A binder for this site on a bacterial Roadblock/LC7 domain-containing protein had to meet a largely helical surface where nonpolar side chains lie among charged ones, many of them glutamates. The chemical problem was to cover the former without stripping water from the latter and leaving them unpartnered. All structures and binding outcomes described here were computed, and none was measured.

The target sequence was: MGQGNLILREREYEAFQSVLRKLLSEAYAKVVFLVDKNGTLLASAGQTERFDTTSLASLAAGNIAATGGLANLIGEKEFSILFHEGERDNMHISVVADRLILVVIFDRRSSVGLVRLRVRRVSMELETILAAVLEDAGGEAGVIEELTEDDIESLFK

The starting binder, a 118-residue nanobody, was: QVQLVESGGGLVQAGGSLRLSCVVSGSNFSENGYGWYRQAPGKQRELVAAITNGDTALYVDSVKGRFTISKDNAKKTVYLQMNSLKPEDTADYFCNLNDVRNRRGGVWGQGTQVTVSS

A model of the two together, with the target as the first chain:
Amino acid sequence: MGQGNLILREREYEAFQSVLRKLLSEAYAKVVFLVDKNGTLLASAGQTERFDTTSLASLAAGNIAATGGLANLIGEKEFSILFHEGERDNMHISVVADRLILVVIFDRRSSVGLVRLRVRRVSMELETILAAVLEDAGGEAGVIEELTEDDIESLFK
Amino acid sequence: QVQLVESGGGLVQAGGSLRLSCVVSGSNFSENGYGWYRQAPGKQRELVAAITNGDTALYVDSVKGRFTISKDNAKKTVYLQMNSLKPEDTADYFCNLNDVRNRRGGVWGQGTQVTVSS
Repeated sequence: MGQGNLILREREYEAFQSVLRKLLSEAYAKVVFLVDKNGTLLASAGQTERFDTTSLASLAAGNIAATGGLANLIGEKEFSILFHEGERDNMHISVVADRLILVVIFDRRSSVGLVRLRVRRVSMELETILAAVLEDAGGEAGVIEELTEDDIESLFK
Repeated sequence: QVQLVESGGGLVQAGGSLRLSCVVSGSNFSENGYGWYRQAPGKQRELVAAITNGDTALYVDSVKGRFTISKDNAKKTVYLQMNSLKPEDTADYFCNLNDVRNRRGGVWGQGTQVTVSS
């Protein structure tokens, strides 16, 4: 199963950004960000200077992957939504179209109910943008142009 | 049973305008995203524009500012308004109900030919 990085042109990036800004506003969130399942940050909106979204993206992808073992033990293929409740901030993590991870950080000015509602609507929009990315790339070719740190190291071994 | 019926293609002089329509029959029109693609002879099919169920639109650079995608939920119709047409816009134009689960795309219309004469 080949899984390359998504290649975003400016138009897809801007469309993702537009959808994320809408989610940020309508969910009363502090920050929202979109992650490729391999841990690569694709887009973000909100308090990005306060939250290290690059590090959070990698950890969120790891979080989804790690809970796969728990899902298997109870007969599920994966958990598509994870919710972490903190003292001040909460984190909603969801999988979109089996490829993207959407993360929303919010506090008591919002609620998990409102966030879940807005995430559902936005997830459908993200799926349409993702379909355009994948169709424009003609499948495999456009997905493999971006290298990770691991990919770069393997070239020099 | 979802069907897409495309219309509005034809022959037009450079600088002219055309409006393509894609009438979608079936349920759940307003819950879906849609796109327009084109394929010139001897070339791969390429994205032209897409619109989400939330009305977020995206355009390829070659048509940005000249083409506008829109939809009308009441008429279950997706539009592509094409202005300032150029000979390089000559192609078969296809409507698509986007579906990520099948990477070969979703439901396709039959296409409509647009020919732009110089």

Numbering ran sequentially along each chain, without an antibody scheme. At the start, the binder's CDR2 lay against target Ala15, Val19, Glu125 and Ile129, and its CDR3 reached Leu130 and Ala131. Each round made substitutions in the template, the best binder up to that point.

In round 1, arginine 103 to tyrosine appeared in the model to leave the binder far worse at binding. This CDR3 arginine had only grazed target Leu134 and Glu135, yet the variant could not be placed reliably. A rigid aromatic ring may have fitted poorly there.

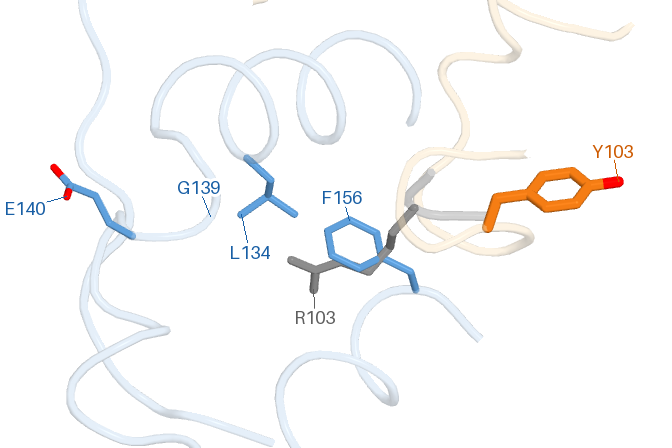
Arginine 103 to tyrosine near target Leu134 and Phe156, with the old side chain gray, the new orange and target residues blue. Only one of the repeated predictions is pictured each time, with dashes for its possible hydrogen bonds; the text goes by what most predictions agree on, which may be fewer bonds.

Round 2, threonine 52 to isoleucine, gave what was likely a far poorer binder, with no dependable pose. In CDR2, Thr52 had hydrogen-bonded to target Glu125 while resting against Thr128 and Ile129. Isoleucine had no hydroxyl to offer the carboxylate, a plausible cause.

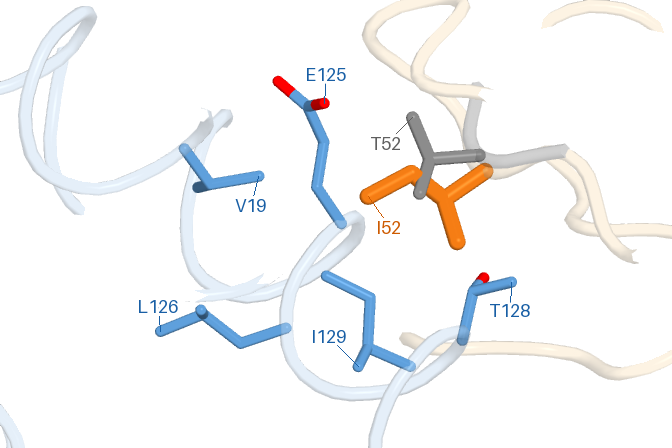
Threonine 52 to isoleucine near target Glu125, Thr128 and Ile129.

With glycine 33 to arginine in round 3, the binder was predicted to underperform the template badly, and its placement became uncertain. Gly33, in CDR1, had just brushed target Thr128, perhaps leaving no room for a long side chain.

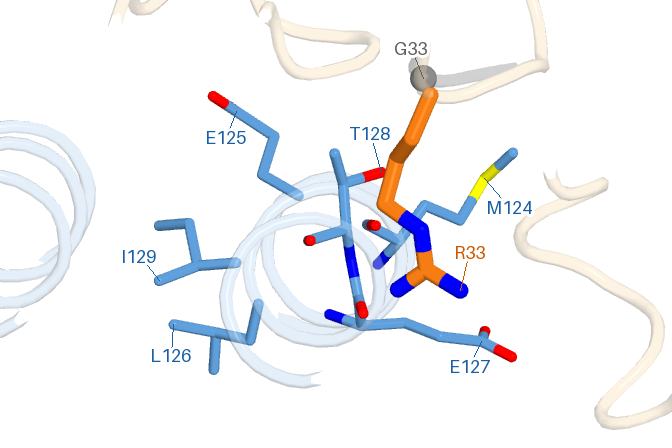
Glycine 33 to arginine near target Glu125 and Thr128.

The round 4 variant combined asparagine 53 to tyrosine, tyrosine 59 to isoleucine and arginine 104 to lysine, and its predicted binding was far inferior. Asn53 had hydrogen-bonded to the target's Glu125 backbone, Tyr59 had skimmed Arg11, and Arg104 had lacked a steady partner. No reliable pose emerged, and no single substitution could be blamed.

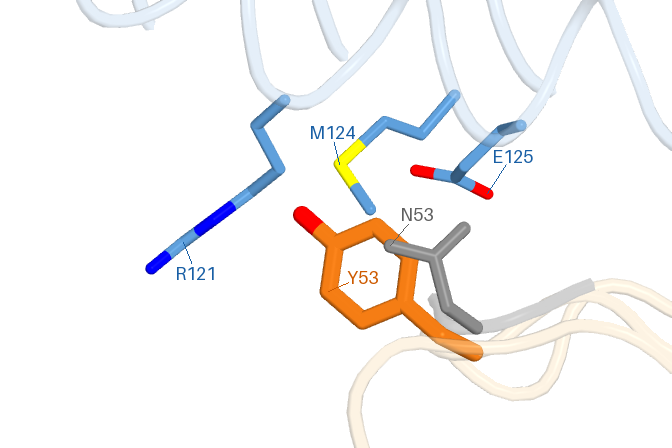
Asparagine 53 to tyrosine near target Arg121, Met124 and Glu125.

Round 5, asparagine 53 to serine with aspartate 99 to threonine, was a predicted improvement and became the template. Ser53 gave up the backbone hydrogen bond, only grazing target Arg121, Met124 and Glu125. In CDR3, Thr99 met target Glu127, where aspartate had made no steady contact, and binder Val100 and Arg103 settled against Leu134. Removing a negative charge near Glu127 may have helped, although the substitutions were not separated.

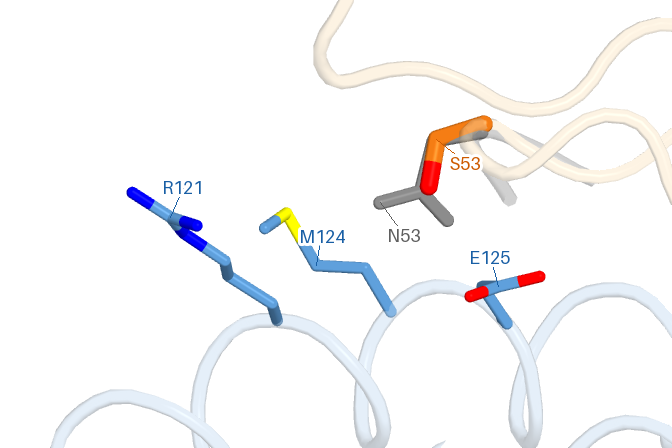
Asparagine 53 to serine near target Arg121, Met124 and Glu125.

The round 6 variant, with asparagine 98 to aspartate, asparagine 102 to aspartate and arginine 103 to lysine, was modelled as a much weaker binder. Asp98 still touched target Thr128, Asp102 remained unengaged, and Lys103 kept the salt bridge to Glu135 but lost Leu134. Binder Thr99 gained a hydrogen bond to Glu127. Added negative charge facing an acidic helix may have outweighed that gain.

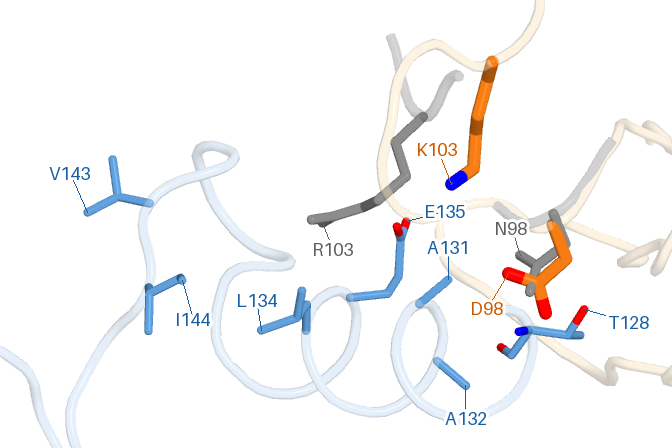
Arginine 103 to lysine and asparagine 98 to aspartate near target Thr128, Leu134 and Glu135.

In round 7, threonine 56 to asparagine appeared to worsen modelled binding. This CDR2 position traded packing on target Ala15 and Val19 for hydrogen bonds to Ser18 and Glu125. Binder Asn98 gained a bond to the Thr128 backbone, while Gly54 lost its bond to Lys22. The exchange suggested that nonpolar contact mattered more at position 56.

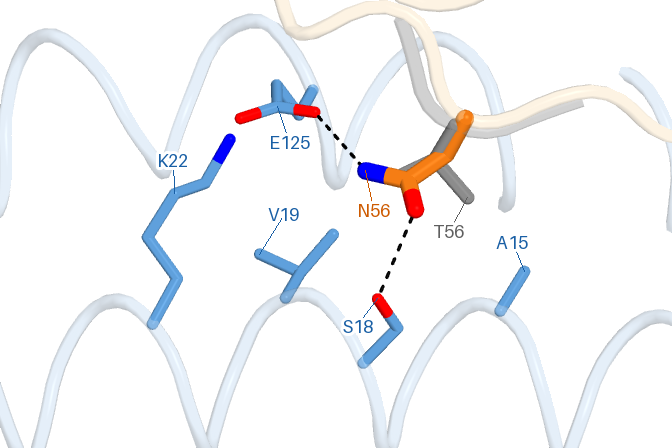
Threonine 56 to asparagine near target Ala15, Ser18, Val19 and Glu125.

Round 8, asparagine 98 to glutamate, yielded a probably much poorer binder that could not be positioned with confidence. Asn98 had rested on target Thr128, and a carboxylate there may have been repelled by the helix's glutamates, consistent with round 6.

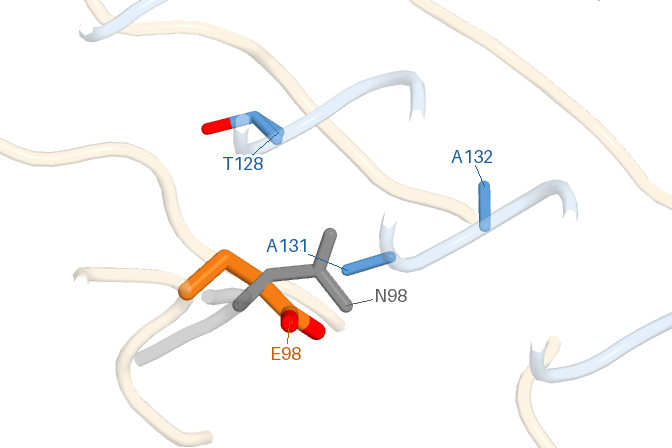
Asparagine 98 to glutamate near target Thr128, Ala131 and Ala132.

With threonine 52 to isoleucine and threonine 99 to isoleucine in round 9, the binder was expected to fall far below the template, and no trustworthy pose was found. Their contacts had included target Glu125 and Glu127, respectively. Since Ile52 alone had been damaging, the effect of Ile99 remained unknown.

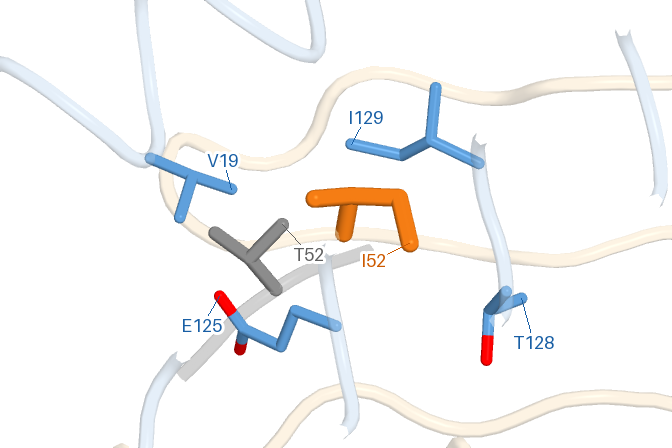
Threonine 52 to isoleucine near target Val19, Glu125 and Ile129.

The round 10 variant paired aspartate 55 to isoleucine with arginine 104 to tyrosine, and its computed binding was far inferior. Position 55 grazed target Glu125 before and after, while position 104 lost a faint contact with Glu149. These small changes did not explain the drop.

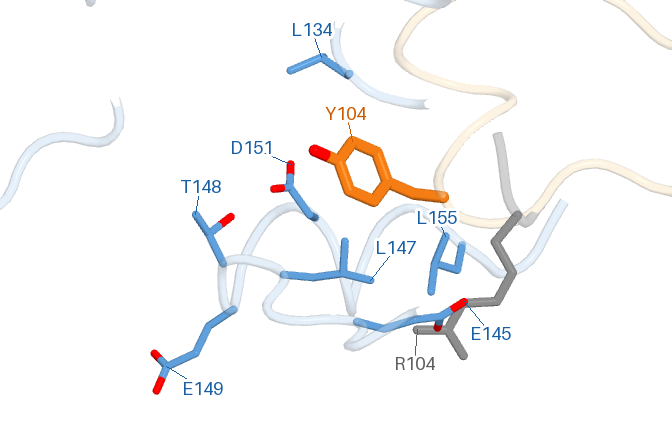
Arginine 104 to tyrosine near target Leu134, Glu145 and Glu149.

Round 11 combined threonine 56 to valine, leucine 58 to tryptophan and asparagine 98 to glutamine, a predicted improvement that became the template. The pose shifted, and Val56 added target Ser18 to Ala15 and Val19. Trp58 extended beyond Ala132 to Arg11, Ala15, Thr128 and Ile129. Gln98 formed a backbone hydrogen bond with Thr128, and binder framework Tyr37 bonded to Glu135. Better nonpolar coverage was a plausible cause, but no substitution was isolated.

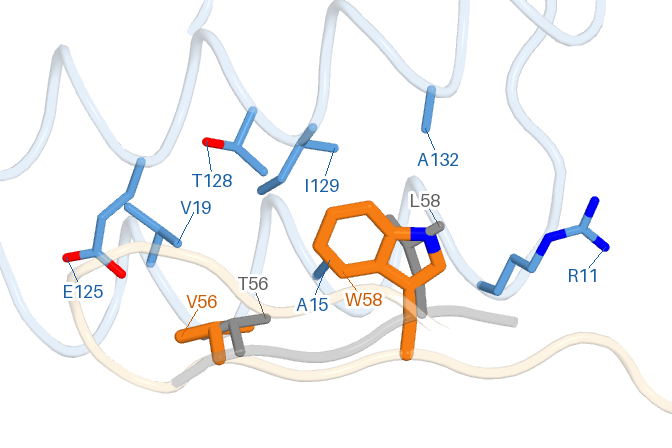
Leucine 58 to tryptophan and threonine 56 to valine near target Arg11, Ala15, Val19 and Ile129.

The round 12 variant, tryptophan 58 to isoleucine, was a stronger binder by prediction and was carried forward. Ile58 kept target Arg11, Ala15 and Ile129 but released Thr128 and Ala132, and binder Tyr37 lost its hydrogen bond. A compact, branched side chain may have fitted more comfortably despite covering less.

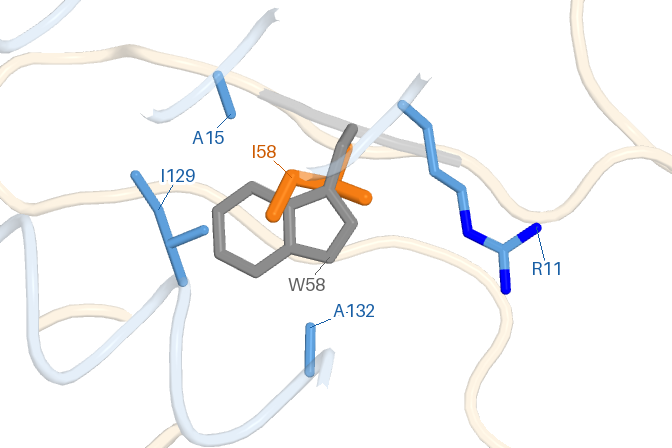
Tryptophan 58 to isoleucine near target Arg11, Ala15 and Ile129.

In round 13, glutamine 98 to leucine, arginine 101 to alanine and arginine 103 to isoleucine together left modelled binding far worse, with no credible pose. The original residues had touched target Thr128 and Ala131, Ser154, and Leu134, respectively. Losing both positive charges beside an acidic surface may have been costly.

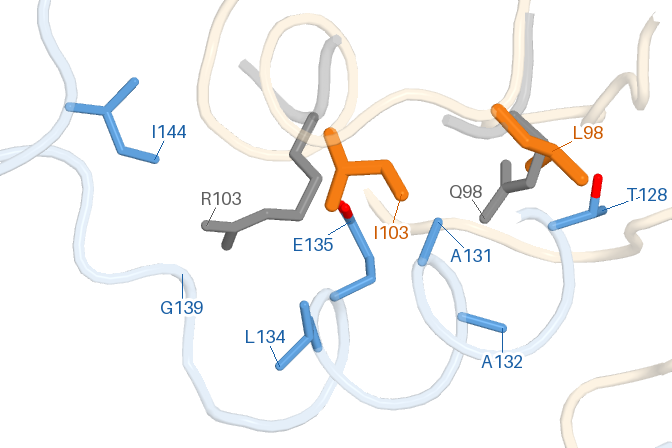
Glutamine 98 to leucine and arginine 103 to isoleucine near target Thr128, Ala131 and Leu134.

Round 14, arginine 103 to isoleucine with glycine 105 to asparagine, was likely on par with the template, which was retained. Ile103 added target Ala131 and Glu135 to its Leu134 contact, binder Tyr37 met Glu135, and position 105 stayed unengaged. Isoleucine thus seemed tolerated at position 103.

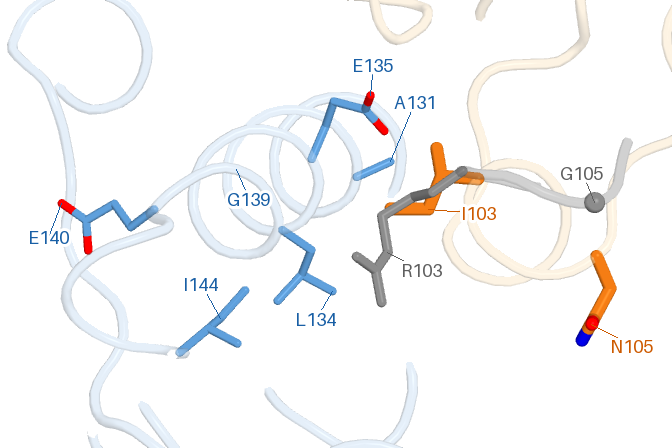
Arginine 103 to isoleucine and glycine 105 to asparagine near target Ala131, Leu134 and Glu135.

With threonine 52 to valine in round 15, the binder was predicted to trail the template by a wide margin. In a different pose, Val52 touched target Ala15, Val19, Glu125 and Ile129 but lacked the hydrogen bond. Because valine is close to threonine in shape, this pointed to the hydroxyl as the important feature.

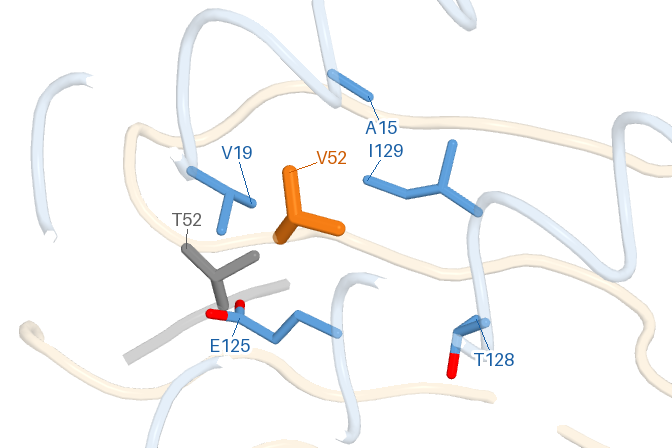
Threonine 52 to valine near target Val19, Glu125 and Ile129.

The round 16 variant, glutamine 98 to leucine with arginine 103 to isoleucine, showed superior predicted binding and became the template. Leu98 added target Ala132 to Thr128 and Ala131, and Ile103 covered Ala131, Leu134 and Glu135. Binder Tyr37 regained its Glu135 hydrogen bond, while Val100 reached Ala97 but lost a backbone bond to Glu127. Nonpolar side chains apparently suited this alanine-rich stretch. The variant differed from round 13 only in keeping Arg101, implicating that residue's removal in the earlier loss.

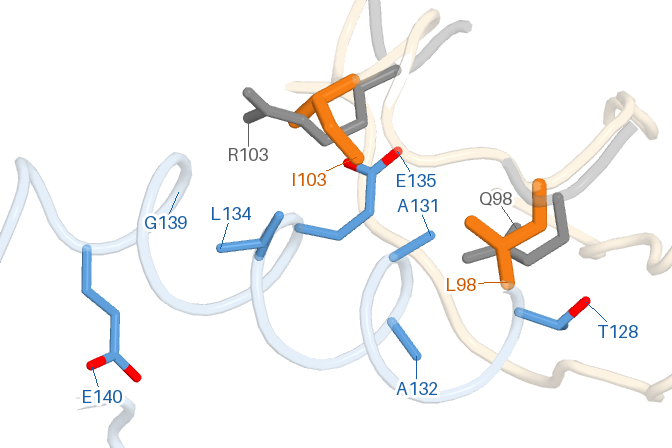
Arginine 103 to isoleucine and glutamine 98 to leucine near target Ala131, Ala132 and Leu134.

Round 17, glycine 54 to aspartate with valine 56 to threonine, was a large predicted regression without a reliable pose. The Gly54 backbone had hydrogen-bonded to target Lys22 and Glu125, and Val56 had covered Ala15, Ser18 and Val19. Earlier templates had accommodated Thr56, so aspartate beside Glu125 was the likelier, though unproven, cause.

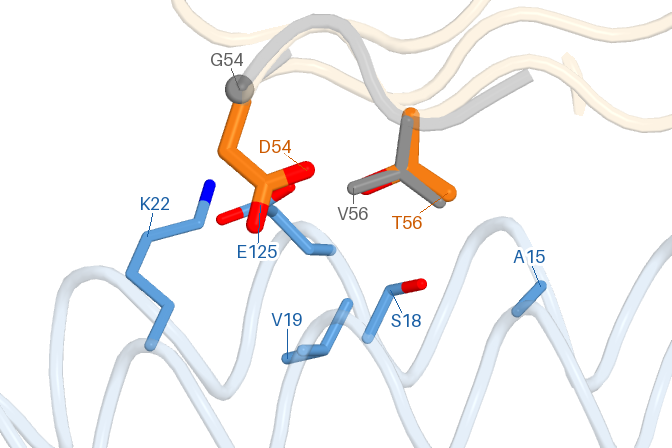
Valine 56 to threonine and glycine 54 to aspartate near target Val19, Lys22 and Glu125.

The best design came from round 16 and carried Ser53, Val56, Ile58, Leu98, Thr99 and Ile103. Its interface was modelled confidently, and its predicted binding far exceeded that of the starting nanobody.

Its sequence was: QVQLVESGGGLVQAGGSLRLSCVVSGSNFSENGYGWYRQAPGKQRELVAAITSGDVAIYVDSVKGRFTISKDNAKKTVYLQMNSLKPEDTADYFCNLLTVRNIRGGVWGQGTQVTVSS

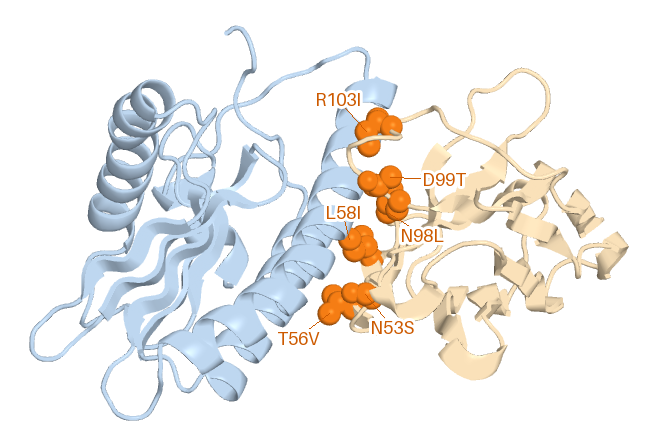
The final complex, with the target pale blue, the binder pale orange and side chains differing from the start as orange spheres.

The predictions favored aliphatic side chains over the target's nonpolar patches: binder Val56 and Ile58 around Ala15, Val19 and Ile129, and binder Leu98, Val100 and Ile103 along Leu130, Ala131, Ala132 and Leu134. They also favored polar partners for the target's charges. Glu125 was met by the binder's Thr52 hydroxyl and Gly54 backbone, Glu127 by Thr99 and a salt bridge from Arg101, Glu135 by Tyr37, and Arg11 by a salt bridge from Asp61.

Within the binder, the predictions disfavored removing the Thr52 hydroxyl or Arg101, and introducing arginine at 33, asparagine at 56, glutamate at 98 or tyrosine at 103. Combined substitutions also cautioned, less firmly, against other new carboxylates facing the acidic helix.